The starting design was a 67-residue minibinder with three helices, set against a bacterial protein annotated as a putative PIN family toxin of a toxin-antitoxin system. All structures and binding effects described here were computed, not measured.

Target sequence: MRAVIDTNVLISGMINPDGTPGRIVDMLRTGSLTAVIDDRIFTEYARVLRRPYFAQYFHPVEREQLVDYLRHNTECIIATSRCTGLPDPLDAPFLESALTSEVPLITGNLKHFPRSAAAGCRILTPKEFLESLDTSRS

Starting binder sequence: MSPVERHKEMAREALRSGSSVFALWAIATAIAQLPPRERRRWGPQKRRAKRRLRQGRLSLEDVEAIR

Predicted complex (target, then binder):
Amino acid sequence: MRAVIDTNVLISGMINPDGTPGRIVDMLRTGSLTAVIDDRIFTEYARVLRRPYFAQYFHPVEREQLVDYLRHNTECIIATSRCTGLPDPLDAPFLESALTSEVPLITGNLKHFPRSAAAGCRILTPKEFLESLDTSRS
Amino acid sequence: MSPVERHKEMAREALRSGSSVFALWAIATAIAQLPPRERRRWGPQKRRAKRRLRQGRLSLEDVEAIR
Repeated sequence: MRAVIDTNVLISGMINPDGTPGRIVDMLRTGSLTAVIDDRIFTEYARVLRRPYFAQYFHPVEREQLVDYLRHNTECIIATSRCTGLPDPLDAPFLESALTSEVPLITGNLKHFPRSAAAGCRILTPKEFLESLDTSRS
Repeated sequence: MSPVERHKEMAREALRSGSSVFALWAIATAIAQLPPRERRRWGPQKRRAKRRLRQGRLSLEDVEAIR
């Protein structure tokens, strides 16, 4: 299955093995979930991993190995959908990529994607996403 | 070098340098690279490594247990 994943969910899951973001990242590692990205999303993933804050978790070479992993283990698309009216316009790449690919957007910050601006995109927290899988299996 | 061995070596180096969070990432990634017929054993192995990280006990033994 495929989804667009916001930066905080991805990076939190890479650092914290015991949370619901960590379970999302486990699905990426096994291939049961594929992260859909565009170039703008990839640039943000790389930029955030390169912030000084993450030096406490990763040496520079380790950080670049994570960036390389993301480059080679995601589905890169060209977003053709456009959105407006988001509280933070920097979130547009995530919604535009999810709309273009017709996949859900997984985010810890539902307030950043109000229904009035989401253009019918299915927007889920990591917990809601994982719960939807359990319901489908039962 | 195979993807499994590459990620195991990344985990060893991370443990030697005290980067336990990166080591767990590399361990989980190495496990995900194992042949599909071995995948049933991966969940327990990964859960053990996550627990050992939380306890501050993640070590080279956990890396070498991967196949």

The binder's second helix lay across a largely hydrophobic surface. Its Val21 rested on target Ile15 and Tyr57, Phe22 on target Phe58, Glu62, Gln65 and Leu66, and Trp25 on target Leu66 and Tyr69. On one flank, binder Ser17 and Ser19 hydrogen-bonded to target His59, with Ser19 also reaching target Glu62. On the other, the third helix formed salt bridges from Lys46 and Lys50 to target Asp26, and from Arg54 to target Asp18.

Each mutant was built on and compared with the best design so far, called the reference.

## Mutant 1: K46Y

Carrying K46Y, the binder was predicted to bind worse than the starting reference. In the third helix, Lys46 had paired with target Asp26. Tyrosine still touched that aspartate and hydrogen-bonded to both it and target Arg29, but these neutral bonds apparently could not make up for the salt bridge. Lysine stayed.

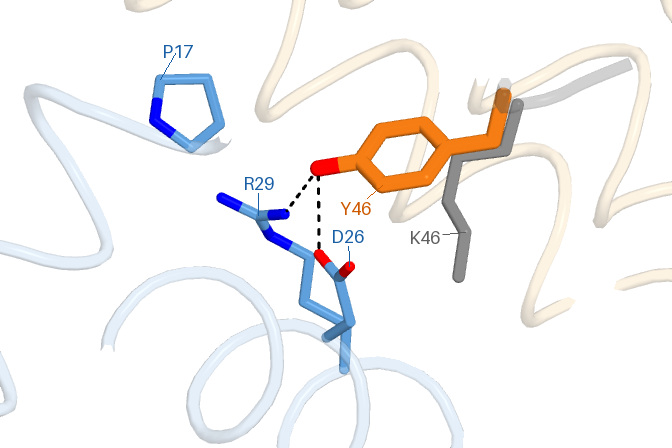
K46Y near target Pro17, Asp26 and Arg29, with the old side chain in gray, the new one in orange and target residues in blue. Dashes in these pictures mark polar contacts in a single prediction; a bond that most other predictions lack is treated as absent in the text.

## Mutant 2: L53M

With L53M, the binder ranked alongside the reference in predicted binding. Neither side chain held a lasting contact with the target from this third-helix position. Contacts shifted elsewhere, with binder Lys50 trading a hydrogen bond to the backbone of target Pro17 for one to Asn16, to no evident net benefit. The replacement was not kept.

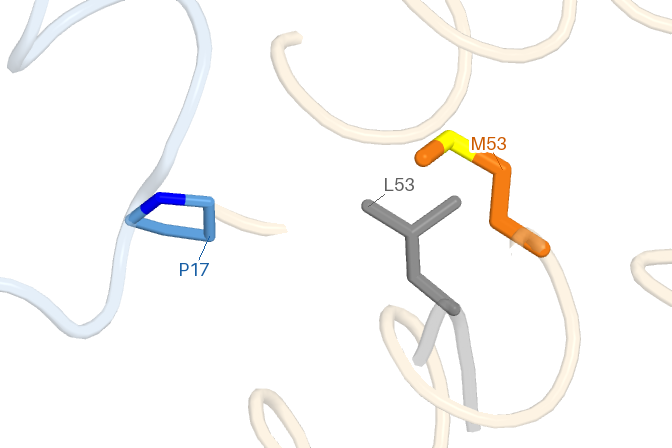
L53M shown with target Pro17.

## Mutant 3: S17R

With S17R in place, the target was predicted to be engaged better than by the reference. Ser17, in the first helix, had hydrogen-bonded to target His59. The longer arginine lay against target His59 and Glu62 and formed a salt bridge with the glutamate. That pairing may have outweighed the loss of the links from binder Ser19 to target His59 and from binder Lys50 to target Asp26. This mutant became the reference.

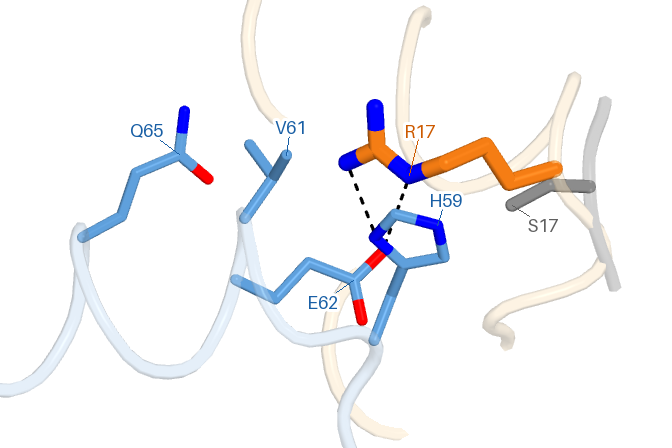
S17R shown with target His59, Val61, Glu62 and Gln65.

## Mutant 4: K46F

The K46F variant was expected to bind the target far worse than the reference. Phenylalanine still leaned on target Asp26 but offered neither lysine's charge nor tyrosine's hydroxyl. Covering a carboxylate without giving it a polar partner was probably costly, and the replacement was dropped.

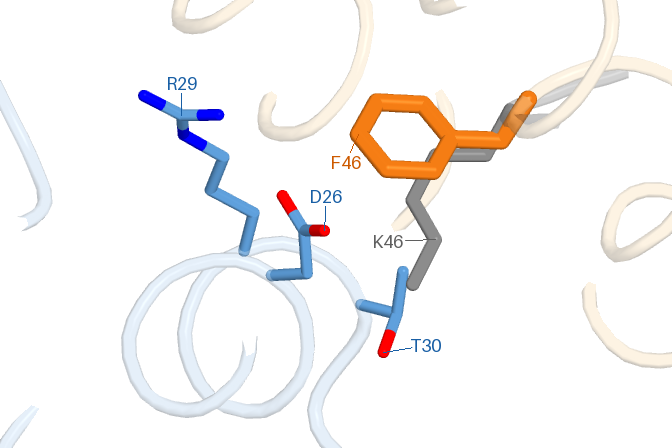
K46F near target Asp26, Arg29 and Thr30, with the old binder laid onto the new pose.

## Mutant 5: S20Q

With S20Q in place, the binder was computed to bind the target better. Neither serine nor glutamine, at the start of the second helix, touched the target consistently, so any effect was presumably indirect. Nearby, binder Val21 gained contact with target Phe58, and binder Trp25 with target Val25 and Arg29. S20Q was carried forward with S17R.

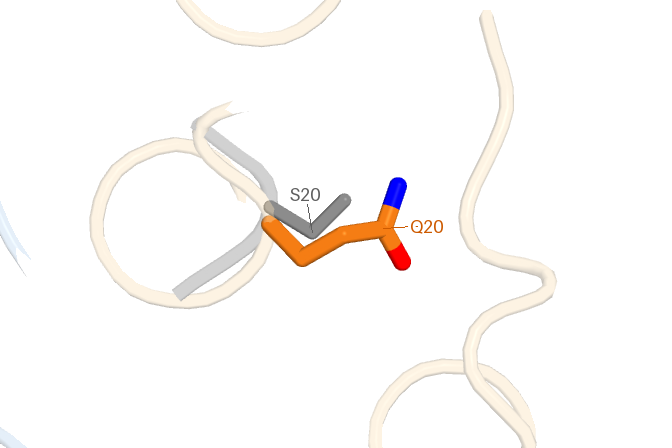
S20Q, with no target residue close enough to be drawn.

## Mutant 6: V21A

Carrying V21A, the binder was modelled as binding worse than the reference. Binder Val21 had nestled against target Ile15, Tyr57 and Phe58, whereas alanine only grazed the first two. Binder Trp25 also lost contact with target Met14, Val25 and Arg29, suggesting looser packing along the second helix. Valine was retained.

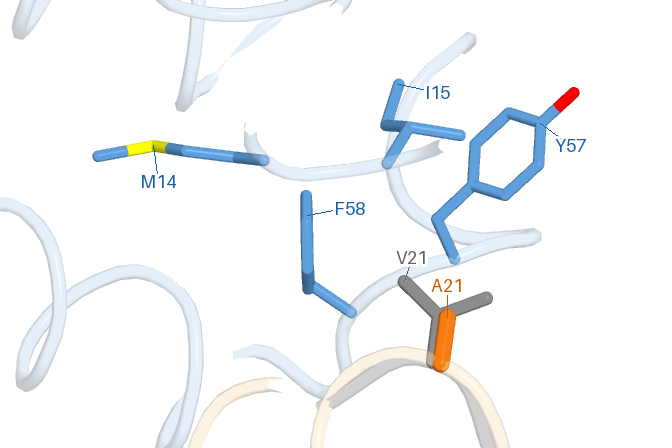
V21A shown with target Met14, Ile15, Tyr57 and Phe58.

## Mutant 7: V21L

With V21L, the binder ranked below the reference in predicted binding. Leucine reached the same target residues as valine, but in the third helix binder Arg39 came away from target Thr30, and binder Leu53 from target Pro17. The larger side chain may have shifted how the binder sat, and it was not kept.

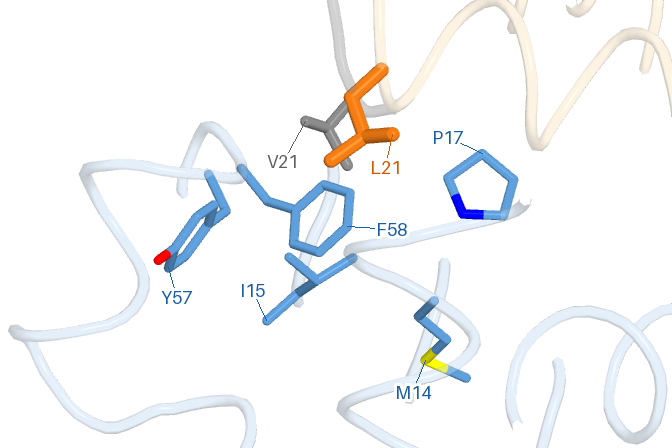
V21L shown with target Met14, Ile15, Pro17, Tyr57 and Phe58.

## Mutant 8: A14L

With A14L in place, predicted engagement of the target was far worse than with the reference. Ala14, in the first helix, had only brushed target Glu62. The mutant could not be placed reliably on the target, leaving no new contacts to interpret. Leucine may simply have lacked room, and alanine stayed.

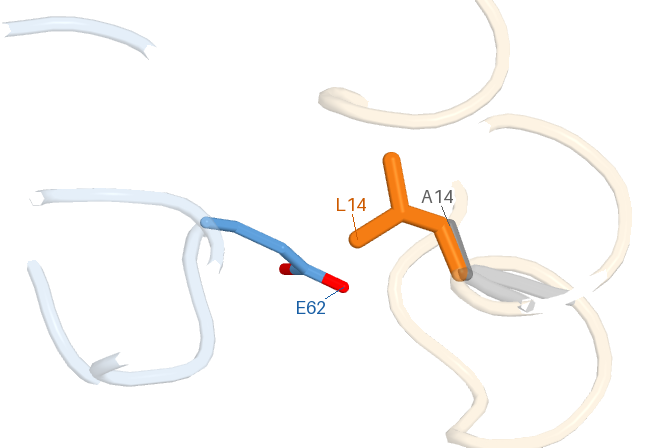
A14L near target Glu62, with the mutant laid onto the earlier design's pose.

## Mutant 9: V21F

The V21F variant was predicted to bind the target far worse and was discarded. The ring touched target Ile15 and Tyr57 but missed Phe58, which valine had reached, and binder Trp25 lost target Met14 and Val25. As with leucine, extra bulk seemed to disturb packing elsewhere, hydrophobic though the site was.

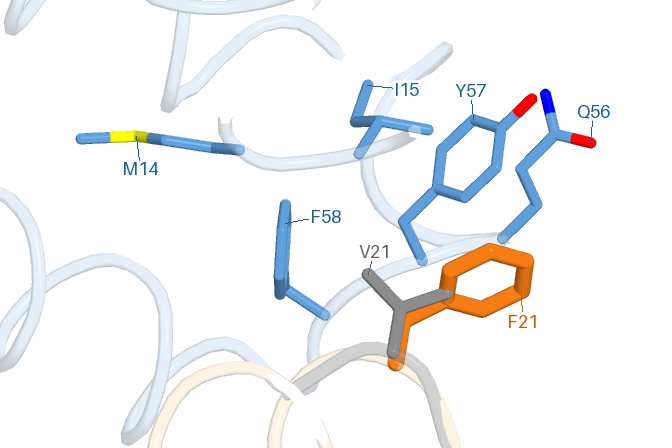
V21F shown with target Met14, Ile15, Gln56, Tyr57 and Phe58.

## Mutant 10: W25I

With W25I in place, the binder was expected to bind much more weakly. From the second helix, the broad indole of Trp25 had spanned target Met14, Val25, Arg29, Leu66 and Tyr69. No dependable binding arrangement emerged for isoleucine, whose short, branched side chain probably could not cover that surface. The reference stood.

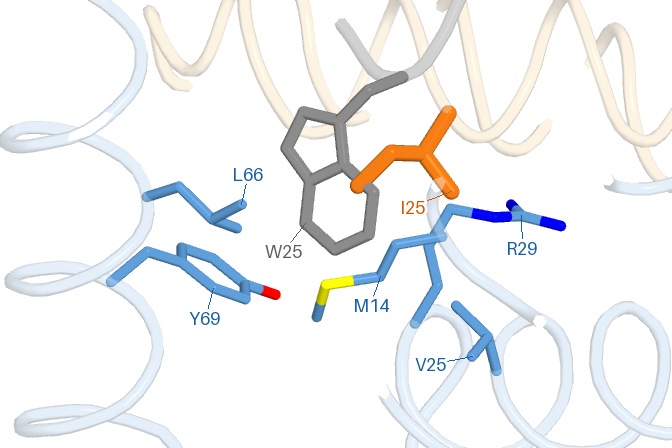
W25I shown with target Met14, Val25, Arg29, Leu66 and Tyr69.

## Mutant 11: W25L

Carrying W25L, the binder was computed to bind far worse than the reference. Leucine generally suits a helix better than isoleucine, yet the binder's placement was again uncertain. This pointed to a need for tryptophan's size and flat shape beyond hydrophobicity alone, and tryptophan was retained.

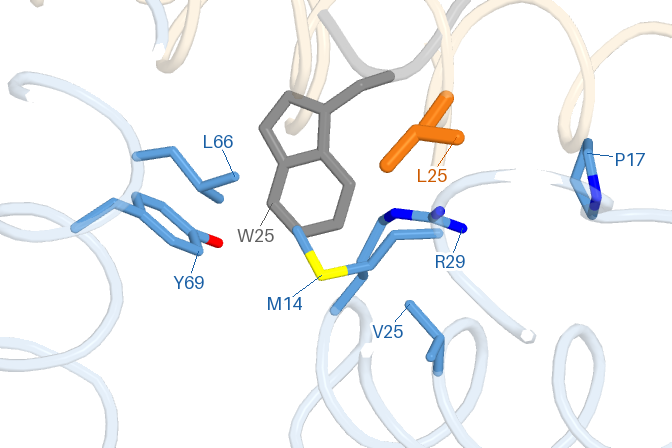
W25L shown with target Met14, Pro17, Val25, Arg29, Leu66 and Tyr69.

## Mutant 12: L24M

With L24M, the binder ranked above the reference in predicted binding. Leu24, in the second helix, had rested on target Pro17, while the more flexible methionine only skimmed it. The contacts did not explain the gain. The reference now carried S17R+S20Q+L24M.

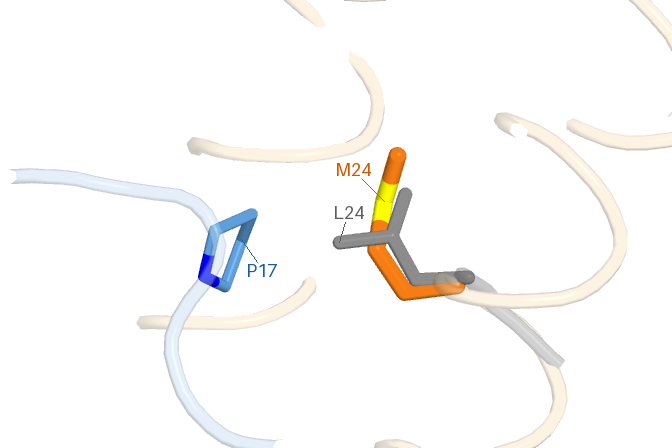
L24M shown with target Pro17.

## Mutant 13: W25S

With W25S in place, modelled engagement of the target was far poorer than with the reference. Binder Trp25 had covered target Met14, Arg29, Leu66 and Tyr69, and the serine mutant yielded no trustworthy complex. A small polar side chain presumably left that patch uncovered. The replacement was dropped.

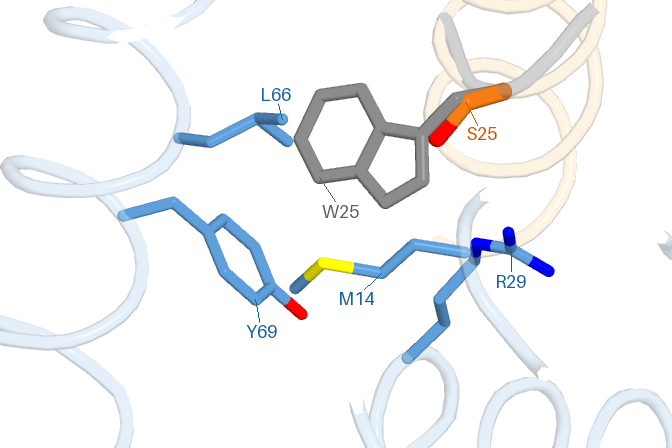
W25S near target Met14, Arg29, Leu66 and Tyr69, with the mutant laid onto the earlier design's pose.

## Mutant 14: R39N

The R39N variant was expected to bind the target worse. Arg39, in the third helix, had lain against target Thr30, which asparagine scarcely reached. The shorter side chain, the missing positive charge or both may have been responsible. Arginine stayed.

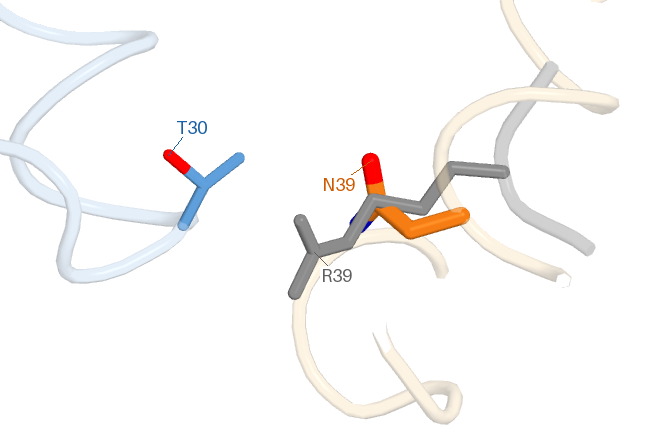
R39N shown with target Thr30.

## Mutant 15: R39E

With R39E in place, the binder was predicted to bind far worse, leaving the reference unchanged. Like asparagine, glutamate kept only a trace of arginine's contact with target Thr30, so contacts alone did not explain the larger drop. Negative charge may have been unwelcome on a helix that faced target Asp18 and Asp26.

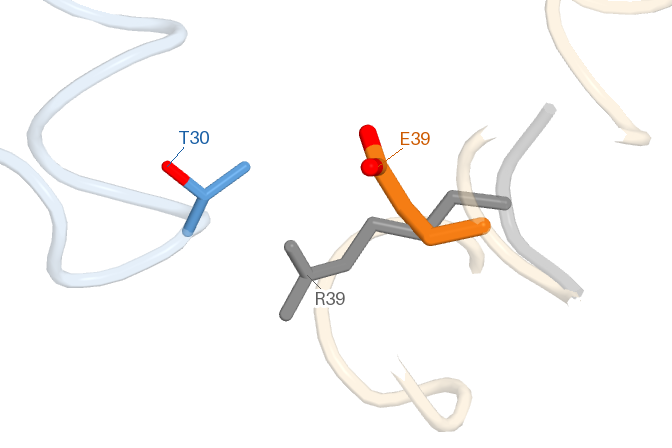
R39E shown with target Thr30.

## Mutant 16: A32Q

Carrying A32Q, the binder was modelled as binding far worse than the reference. The methyl group of Ala32, in the second helix, had sat directly against target Arg29 and Thr30. With glutamine, no reliable fit was found, perhaps because the two proteins approached too closely there for a long side chain. Alanine was retained.

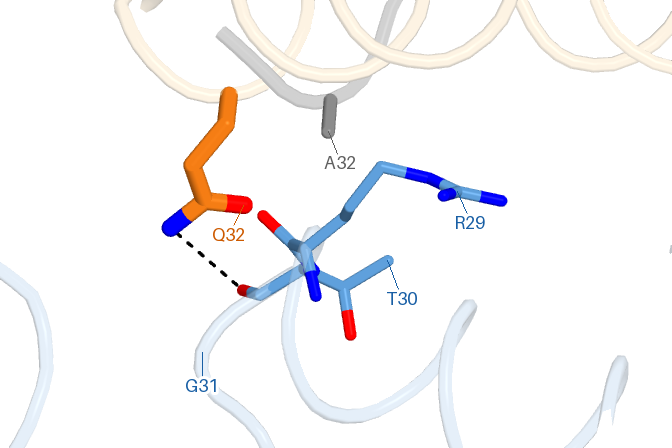
A32Q shown with target Arg29, Thr30 and Gly31.

## Mutant 17: V21A

With V21A, now on the background containing L24M, the binder ranked about level with the reference in predicted binding. Alanine kept contact with target Tyr57 but gave up Ile15 and Phe58. This time no losses appeared at binder Trp25, which may explain the milder result and suggested that a replacement's cost can depend on its neighbours. With nothing gained, valine stayed.

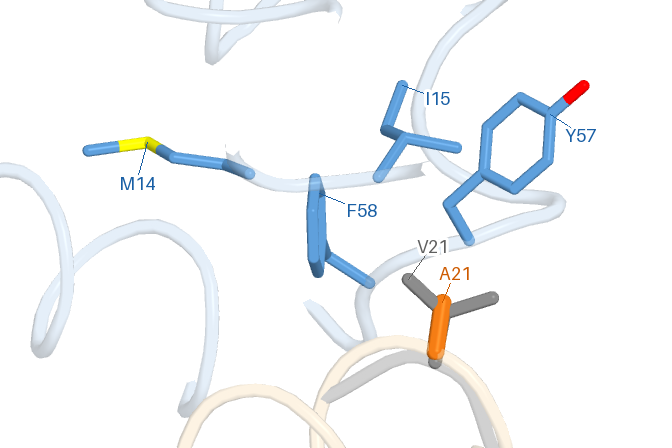
V21A shown with target Met14, Ile15, Tyr57 and Phe58.

## Mutant 18: F22S

With F22S in place, computed engagement of the target was far worse than with the reference. Phe22, in the second helix, had lain across target Phe58, Glu62, Gln65 and Leu66, of which serine kept only Glu62. Binder Val21 also lost target Ile15. New contacts, such as binder Arg17 on target Val61, apparently could not replace the aromatic packing, and the mutant was discarded.

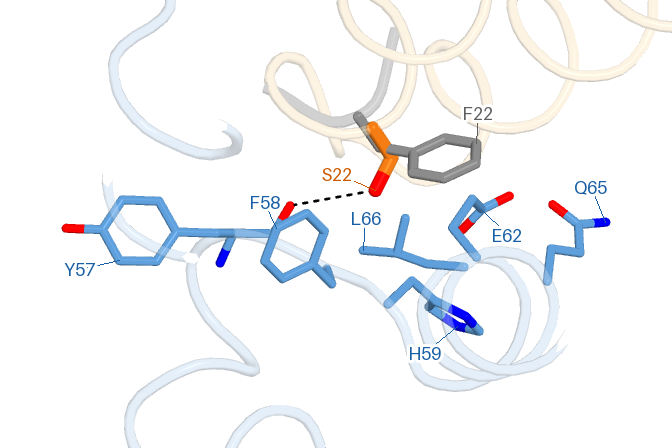
F22S shown with target Tyr57, Phe58, His59, Glu62, Gln65 and Leu66.

## Mutant 19: K46G

The K46G variant was predicted to bind the target worse and was not kept. Binder Lys46 had formed a salt bridge with target Asp26 while lying near the like charge of target Arg29. Glycine made no lasting contact, although binder Gln45 now touched the aspartate. The salt bridge seemed worth more than any relief from repulsion, and glycine may also have loosened the helix.

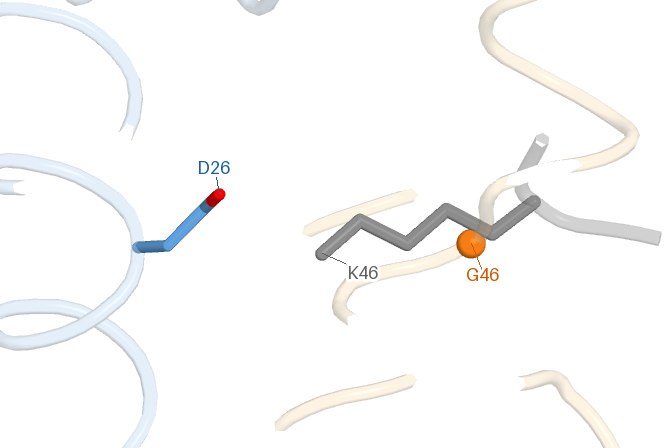
K46G shown with target Asp26.

## The resulting design

The best design in the series was S17R+S20Q+L24M. It ranked far above the start in predicted binding, and its interface was modelled with confidence.

Final binder sequence: MSPVERHKEMAREALRRGSQVFAMWAIATAIAQLPPRERRRWGPQKRRAKRRLRQGRLSLEDVEAIR

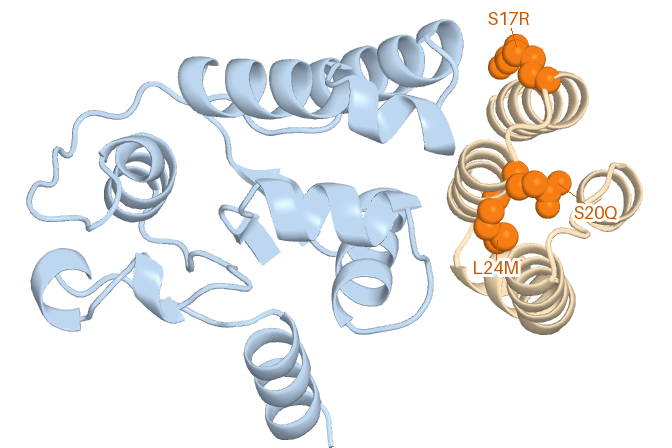
The whole final complex, with the target in pale blue, the binder in pale orange and the side chains changed by S17R+S20Q+L24M as orange spheres.

The predictions favored an aromatic core on the binder's second helix, with Phe22 against target Phe58 and Leu66, and Trp25 across target Met14, Arg29, Leu66 and Tyr69. Around it they favored compact side chains: alanine at binder positions 14 and 32, and valine at 21, where alanine was tolerated only alongside Met24. Binder Gln20 and Met24 were preferred despite little direct contact.

On the flanks, the predictions favored long, positively charged side chains: binder Arg17 opposite target Glu62, Lys46 opposite target Asp26, and Arg39 against target Thr30. Binder Arg54 also paired with target Asp18, but was never varied. The changes to avoid in the binder, by these predictions, were shrinking Phe22 or Trp25, adding bulk at positions 14, 21 or 32, and giving up the positive charge at 39 or 46, above all for an acid at 39 or a nonpolar ring at 46.